The target is an arrestin-like N-terminal domain-containing protein from Candidatus Lokiarchaeota archaeon.

Target sequence: MPNIYIKYTISNQKIIYNPGDIISGTFSLENRENQDQKLKKVEIKYVEFYYALQRIIFKHVWNPIMNTLKHRVVDKKRIIKAGETLEYAFKFKLPSTWKVKNSRKIKDWKLILCFFEKTGLVSSTGIDGNGVYEVPAVKKS

Starting nanobody, numbered sequentially: DVQLVESGGGLVQPGGSLRLSCAASESIFMFFFMAWYRQGPGEQRELVAVILNGGTTIYADSVKGRFTISRDNAKNMVYLLMSNLRPEDTAVYYCNRIDSTPWGQGTQVTVSS

A model of the two together, with the target as the first chain:
């Protein structure tokens, strides 16, 4: 995996977000390698995540599910030089509606804003995995 | 746009071995249960093996003891080592998350003398 570090800051971070709210801020990509790397793509994904109870062969397991609800490419085909930090401003409108999933067969539903970089064949939320923000979303059943 | 690319299939004699590989286009896949499925001629796709995100494995009875699923999270790869192959293992093999779409093109395994 390429050695790119991701950090982010949420502007005017809310305690709780409602459908249609805007999340804005910045995120940065830092190339801590001694070698220039090609950023094929930089993107933000808004995903839902939950566990679904499933029977797999003879076991009941909590299967992690992640679905991309919205995404945006913010840069592509860019050289990030050795030791360079690139910074991106973002303004991401949350969906105008969402349905919280909660049942006996579903648990831990959440919304996540993911910051991705792609230098090789694999898109990553950074070498340390810090490119994820769990959105404190209003939940009404 | 998550892509899954299967490879390593081929023609092999009964009793032979093959190692299938699956490459995923996003590192977030290391958080999922990954599986191999197969589809024989005129048959429905069936689950063959599962590897959970913690490394626990689950196998269909038809392949237990002969197939080994594994993963390399650093390389974003899933493998299926198939041993003691039988003609009934002939199928197109697919990898995916459990009960997920889309499917890759798969890799053909043919076991015949």
């Amino acid at each position: 995996m390429p050695n790119i570090y991701i950090k982010y800051t949420i502007s005017n971070q809310k305690i709780i977000y409602n459908p249609g709210d805007i999340i804005s801020g910045t995120f940065s990509l830092e190339n801590r390698e001694n070698q220039d790397q090609k950023l094929k793509k930089v993107e933000i994904k808004y995903v839902e995540f939950y566990y679904a109870l499933q029977r797999i062969i003879f076991k009941h397991v909590w299967n992690p599910i992640m679905n991309t609800l919205k995404h945006r490419v913010v840069d592509k085909k860019r050289i990030i030089k050795a030791g360079e930090t690139l910074e991106y401003a973002f303004k991401f409108k949350l969906p105008s509606t969402w349905k919280v999933k909660n049942s006996r067969k579903i648990k831990d539903w959440k919304l996540i804003l993911c910051f991705f970089e792609k230098t090789g064949l694999v898109s990553s939320t950074g070498i340390d995995g810090n490119g994820v923000y769990e959105v404190p979303a209003v939940k009404k059943s | 746009d998550v892509q899954l690319v299967e490879s390593g299939g081929g023609l092999v004699q009964p009793g032979g071995s093959l190692r299938l590989s699956c490459a995923a286009s996003e590192s977030i896949f290391m958080f999922f249960f990954m599986a191999w499925y197969r589809q024989g001629p005129g048959e429905q796709r069936e689950l063959v093996a599962v590897i959970l995100n913690g490394g626990t494995t689950i196998y269909a009875d038809s392949v237990k003891g002969r197939f080994t699923i594994s993963r390399d999270n650093a390389k974003n790869m899933v493998y299926l080592l198939m041993s003691n192959l039988r003609p009934e293992d002939t199928a197109v093999y697919y990898c995916n998350r459990i009960d997920s779409t889309p499917w890759g093109q798969g890799t053909q395994v043919t076991v015949s003398s």

All structures and binding effects described here come from computation, and none has been measured.

## Variant 1

Problem: What does Ile28Phe, in the binder's CDR1, do to the starting design?

Solution: It ranks far higher. The starting design cannot be placed reliably on the target, whereas the variant rests Phe28 against target Met66, Cys114, Phe116 and Thr125. A broad aromatic ring probably covers this mostly nonpolar patch well enough to anchor the binder. The variant becomes the template, the best design so far, on which further mutations are made.

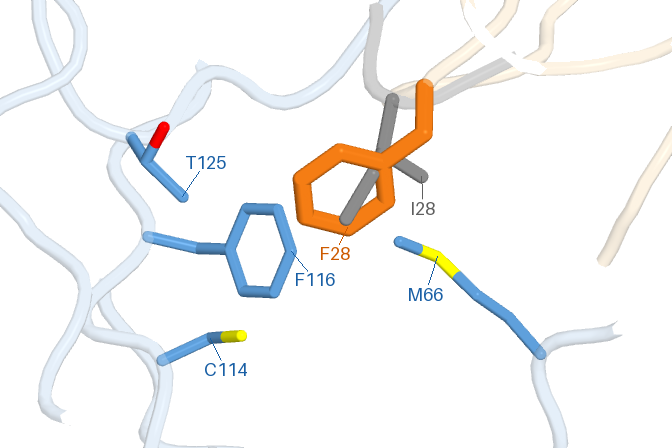
Ile28Phe, with the old side chain gray, the new one orange, and target Met66, Cys114, Phe116 and Thr125 blue. Only one of the repeated predictions is pictured each time, with dashes for its possible hydrogen bonds; a bond that most other predictions lack is treated as absent in the text.

## Variant 2

Problem: How do Phe33His in CDR1 and Ile98Val in CDR3 fare together?

Solution: The pair outperforms the template in silico. His33 keeps the old ring's contacts with target Val61, Asn63 and Pro64, gives up Ile56, and hydrogen-bonds to the Trp62 backbone. Val98 still meets target Ile56 and adds Asn63, bonding to it through its own backbone. Binder Leu52 also gains target Val61, and binder Asp99 gains Gln54. The added hydrogen bonds may explain the improvement, though neither mutation can be credited alone. Both are kept.

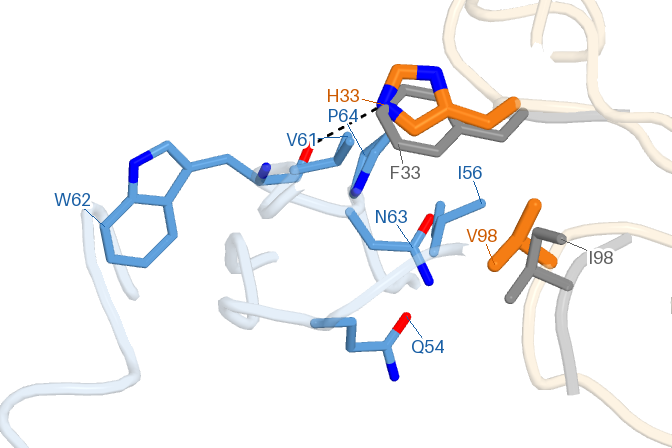
Phe33His and Ile98Val with target Gln54, Ile56 and Val61 through Pro64.

## Variant 3

Problem: What follows from Glu26Met and Phe31Leu in CDR1, with Asp99Asn in CDR3?

Solution: The variant ranks better. Met26 only grazes target Val122, as glutamate did. Leu31 brushes target Phe49 and Met66 as well as the original Pro64, and Asn99 preserves aspartate's contact and hydrogen bond with target Gln54. Two negative charges disappear, but such similar contacts leave the gain unexplained. All three mutations join the template.

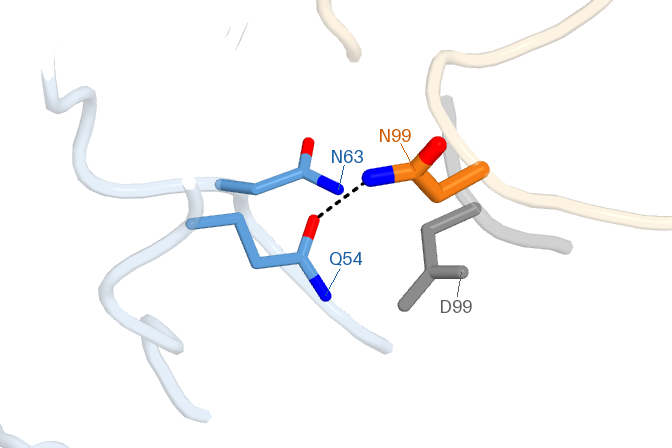
Asp99Asn with target Gln54 and Asn63.

## Variant 4

Problem: How does Val50Met in CDR2 perform with Val98Tyr?

Solution: The calculation strongly disfavors the pair. Both binder positions still touch target Ile56. Tyr98 reaches target Gln54 and hydrogen-bonds to the Arg55 backbone, but loses valine's contact and backbone bond with Asn63. That may be a poor trade, or two larger side chains may crowd the same spot. The template stands.

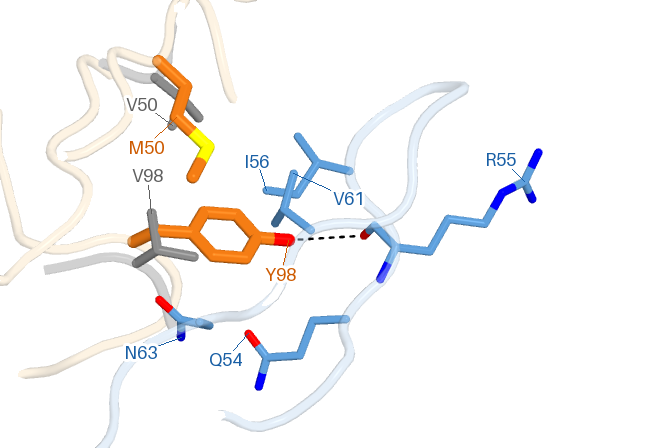
Val98Tyr and Val50Met with target Gln54, Arg55, Ile56, Val61 and Asn63.

## Variant 5

Problem: What is the effect of Ser27Arg in CDR1 plus Ile58Val in CDR2?

Solution: The variant ranks far lower and is dropped. Arg27 retains serine's contact with target Phe116 and its hydrogen bond to the Ser123 backbone, while spreading along Val122 to Ser124. However, binder Phe28 loses target Phe116. Val58 stays against target Ile57 but exchanges Lys59 for Phe58. Disturbing the anchoring ring could outweigh arginine's added contacts, although Val58 may contribute.

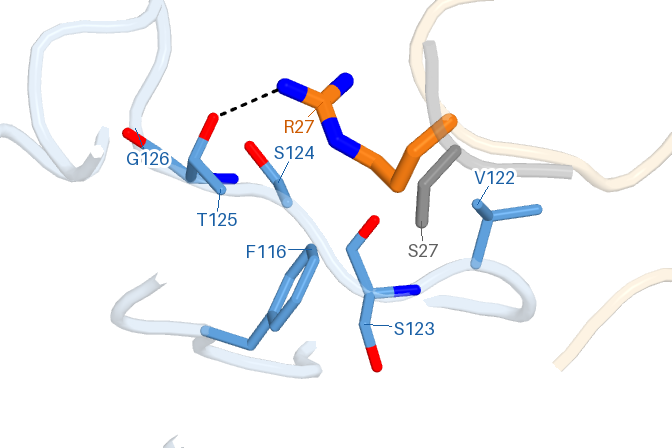
Ser27Arg with target Phe116 and Val122 through Gly126.

## Variant 6

Problem: How do Ser27Tyr, Leu31Phe and Val98Phe compare with the template?

Solution: Together they rank worse. Tyr27 lies against target Met66 and Phe116 without serine's bond to Ser123, and binder Phe28 again loses Phe116. Phe31 skims only target Pro64. Phe98 keeps target Ile56 and the backbone bond to Asn63, but fits less closely against the latter. Binder Ile58 gains target Ile56, while binder Asn99 eases away from Gln54. The added rings seem to displace useful contacts, and none is kept.

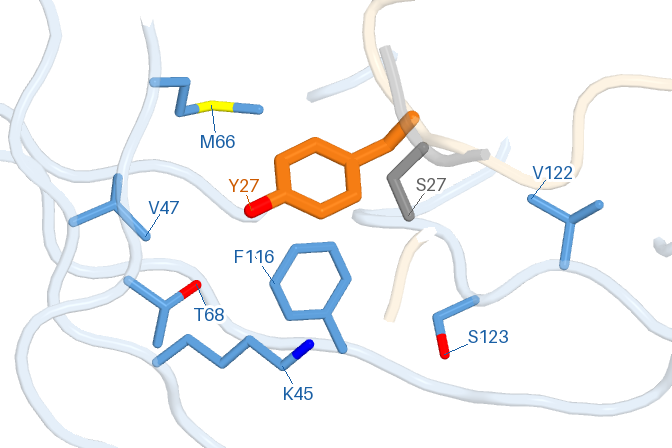
Ser27Tyr with target Met66, Phe116, Val122 and Ser123.

## Variant 7

Problem: What happens with Ser27Lys and Val50Ile?

Solution: This variant underperforms by a wide margin in silico. Lys27 finds no lasting partner, forfeiting target Phe116 and the Ser123 hydrogen bond. Ile50 meets target Ile56 just as valine did, while binder Asn99 loosens against Gln54. A long, charged side chain may suit position 27 poorly, but the extra bulk at 50 could also matter. The template is unchanged.

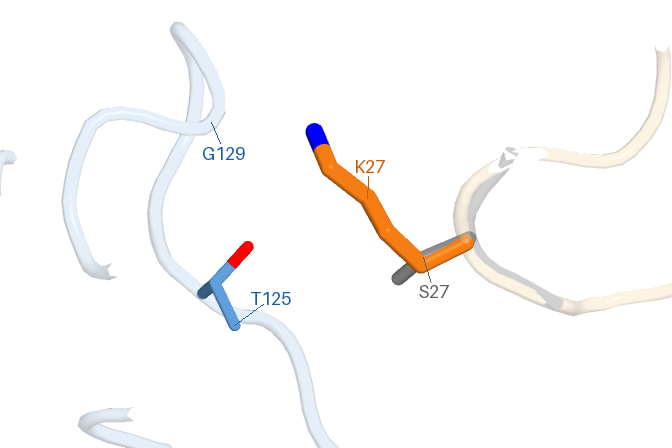
Ser27Lys with target Thr125 and Gly129, the old binder overlaid on the new pose.

## Variant 8

Problem: What does Phe28Leu do by itself?

Solution: It is computed to be highly unfavorable. Phenylalanine sits against target Met66, Phe116 and Thr125, whereas leucine loses Phe116 and only brushes the others. Both are hydrophobic, so the patch appears to need the ring's size and flat shape as well. Phe28 stays.

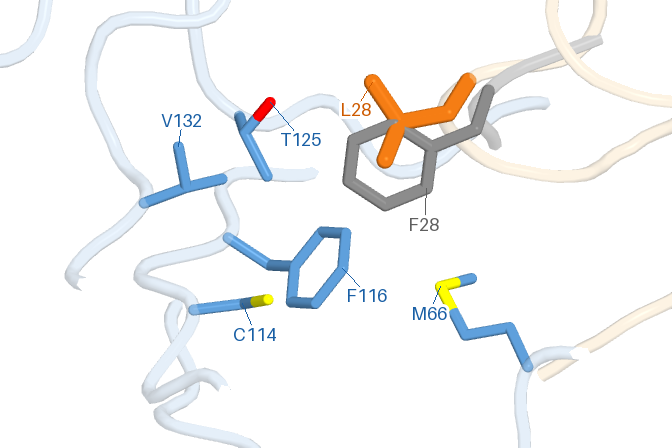
Phe28Leu with target Met66, Cys114, Phe116, Thr125 and Val132.

## Variant 9

Problem: How does Ser27Phe fare alone?

Solution: It ranks lower, so Ser27 stays. Phe27 touches target Lys45, Phe116, Val122 and Ser123, but the hydrogen bond to the Ser123 backbone disappears and binder Phe28 loses Phe116. As with arginine and tyrosine, a bulky residue here seems to compete with its neighbor for the same target ring.

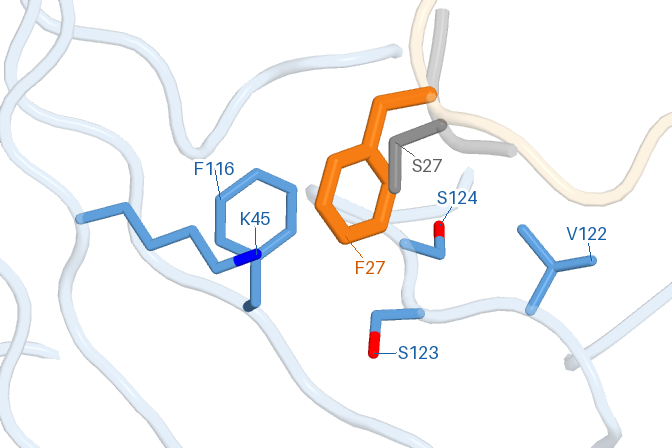
Ser27Phe with target Lys45, Phe116 and Val122 through Ser124.

## Variant 10

Problem: What results from Met26Glu and Phe28Leu, with Leu52Lys in CDR2?

Solution: The combination ranks far worse and is discarded. The binder adopts a different pose: Leu28 moves to target Lys110 and Ile112, Lys52 meets Val122 where leucine met Val61, and Glu26 has no stable contact. Phe28Leu is costly even alone, so this says little about the other mutations.

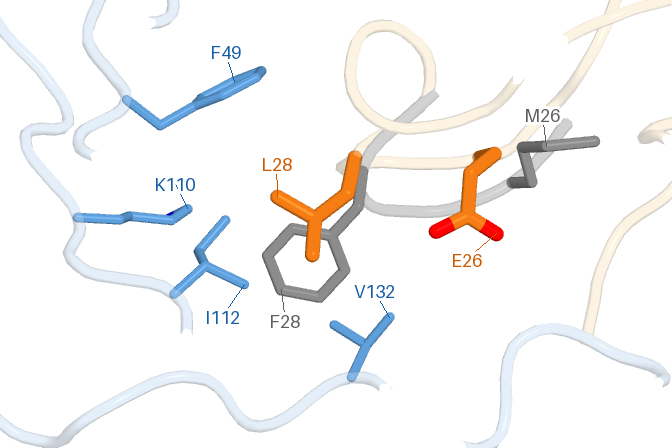
Phe28Leu and Met26Glu with target Phe49, Lys110, Ile112 and Val132, the old binder overlaid on the new pose.

## Variant 11

Problem: How do Met26Glu and Phe28Leu fare with Thr56Lys in CDR2?

Solution: They are heavily disfavored by the calculation. Leu28 holds target Met66 and Thr125 but misses Phe116, and Glu26 grazes Val122 and Ser123. Lys56, replacing a threonine with no regular contact, brings positive charge near target Lys59. Binder Ile58 loses that lysine, and binder Ser27 loses its bond to target Ser123. Repulsion may compound the loss of the ring. The template is retained.

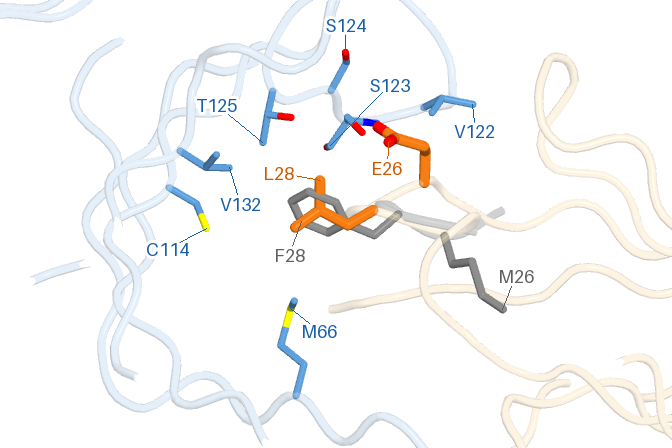
Phe28Leu and Met26Glu with target Met66, Cys114, Val122 through Thr125, and Val132.

## Variant 12

Problem: What do Phe28Ile and Leu52Tyr do?

Solution: The variant ranks far below the template, which stays. No reliable pose emerges, so nothing can be said of what replaces Phe28's patch or Leu52's contact with target Val61. The starting design also has Ile28 and the same uncertainty, which points to the missing ring without clearing Tyr52.

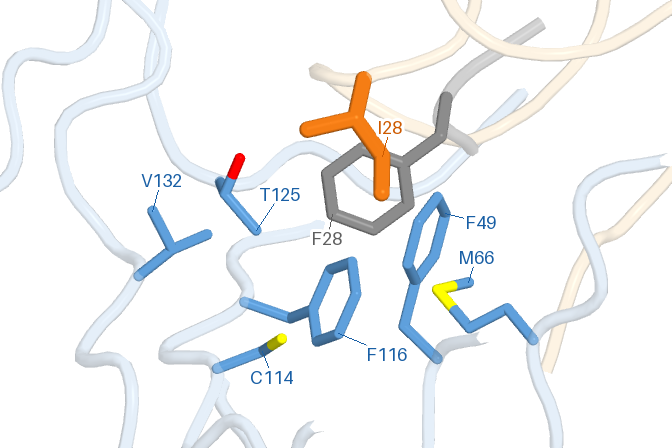
Phe28Ile with target Phe49, Met66, Cys114, Phe116, Thr125 and Val132.

## Variant 13

Problem: How does Met26Val perform with Val98Asn and the CDR2 mutation Tyr59Leu?

Solution: The set is computed to be very unfavorable and is not kept. Val26 and Leu59 touch target Val122 and Ile57, respectively, as lightly as their predecessors. Asn98 loses target Ile56 and the backbone bond to Asn63, merely skimming Asn63 and Ile65. Binder Asn99 lets go of target Gln54, though binder Ile58 picks up Ile56. A polar residue at 98 plausibly unsettles CDR3, but its effect is not isolated.

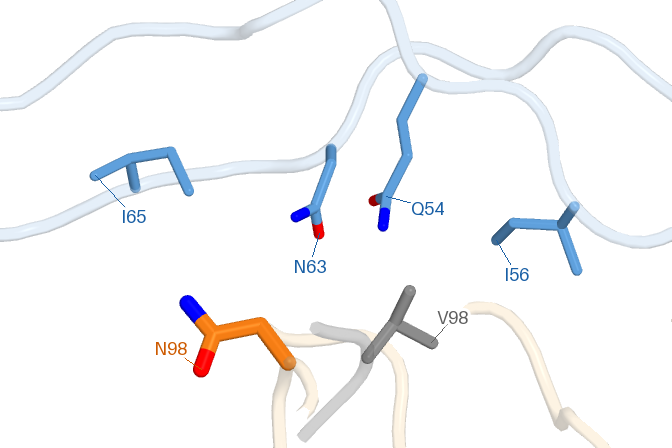
Val98Asn with target Gln54, Ile56, Asn63 and Ile65.

## Variant 14

Problem: What is the effect of Ser27Pro alone?

Solution: It ranks about level with the template, so serine remains. Pro27 keeps the contact with target Phe116 but makes no hydrogen bond to Ser123. That bond therefore looks dispensable, unless proline's rigidity compensates. Compactness may matter more, since every variant with a large residue here ranks lower.

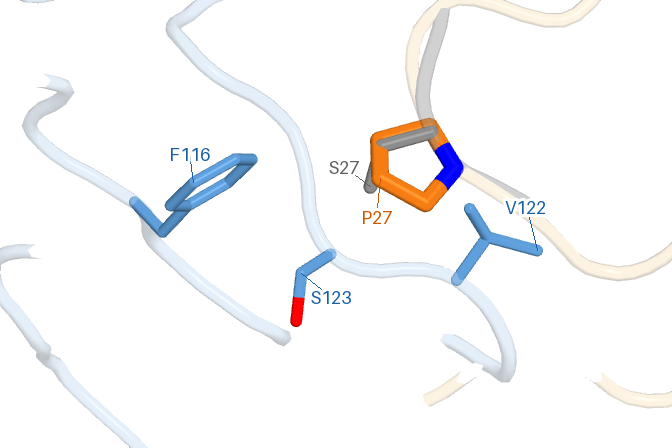
Ser27Pro with target Phe116, Val122 and Ser123.

## Variant 15

Problem: What comes of Phe32Val in CDR1 with Tyr59Glu?

Solution: The pair greatly underperforms in silico, and neither mutation is kept. Phe32 rests on target Pro64 and Met66, which the shorter valine scarcely reaches. Glu59 brushes target Ile57 as tyrosine did. Lost nonpolar coverage is a likely cause, although both variants that replace Tyr59 rank far lower, so that residue may matter too.

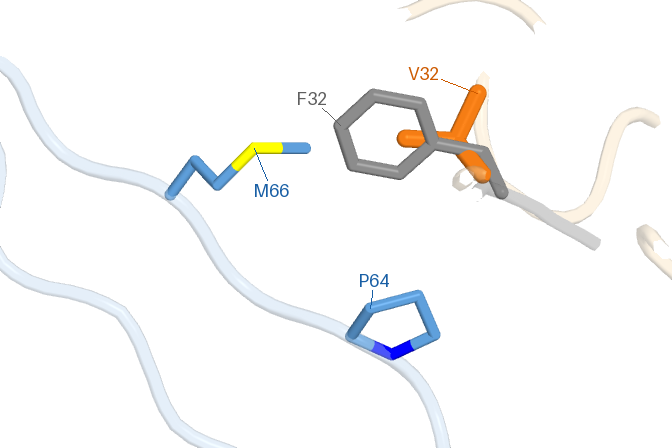
Phe32Val with target Pro64 and Met66.

## The resulting design

Variant 3 is the best overall, carrying Glu26Met, Ile28Phe, Phe31Leu, Phe33His, Ile98Val and Asp99Asn. It ranks far above the start, and its interface is predicted with confidence.

Final sequence: DVQLVESGGGLVQPGGSLRLSCAASMSFFMLFHMAWYRQGPGEQRELVAVILNGGTTIYADSVKGRFTISRDNAKNMVYLLMSNLRPEDTAVYYCNRVNSTPWGQGTQVTVSS

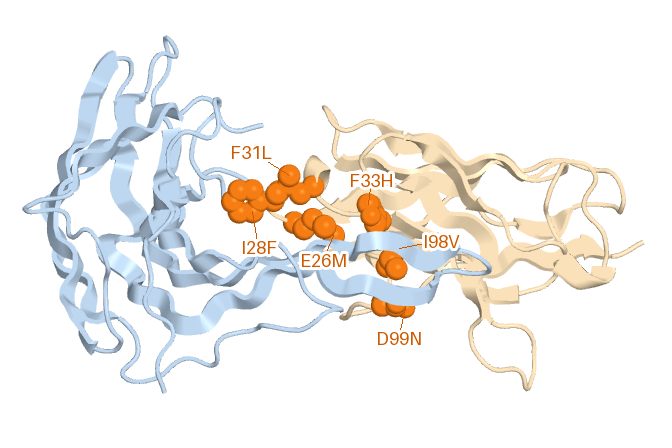
The final complex, with the target pale blue, the binder pale orange and side chains that differ from the start as orange spheres.

## What this target wants

Above all, the predictions favor an aromatic ring at binder position 28, covering target Met66, Phe116 and Thr125. Next to it they favor a compact residue at 27, serine or proline. Binder Phe32 extends the nonpolar cover over target Pro64 and Met66.

Support for the other positions comes from combined mutations or the modelled structure. The preferred designs have His33 bonding to the target's Trp62 backbone, a small hydrophobic Val98 against target Ile56 and Asn63, and a polar Asn99 bonding to target Gln54. The binder's aliphatic Leu47, Val50, Leu52 and Ile58 meet the target stretch from Ile56 to Val61. Binder Asp1 forms a salt bridge with target Lys118, though it also lies near the like-charged Glu43.

The predictions argue most directly against leucine or isoleucine at binder position 28 and bulk at 27. More tentatively, they disfavor a large ring or polar side chain at 98, enlarging 50, shrinking 32, replacing binder Tyr59, and placing positive charge near target Lys59. Added contacts do not appear to help when they displace those already holding the interface together.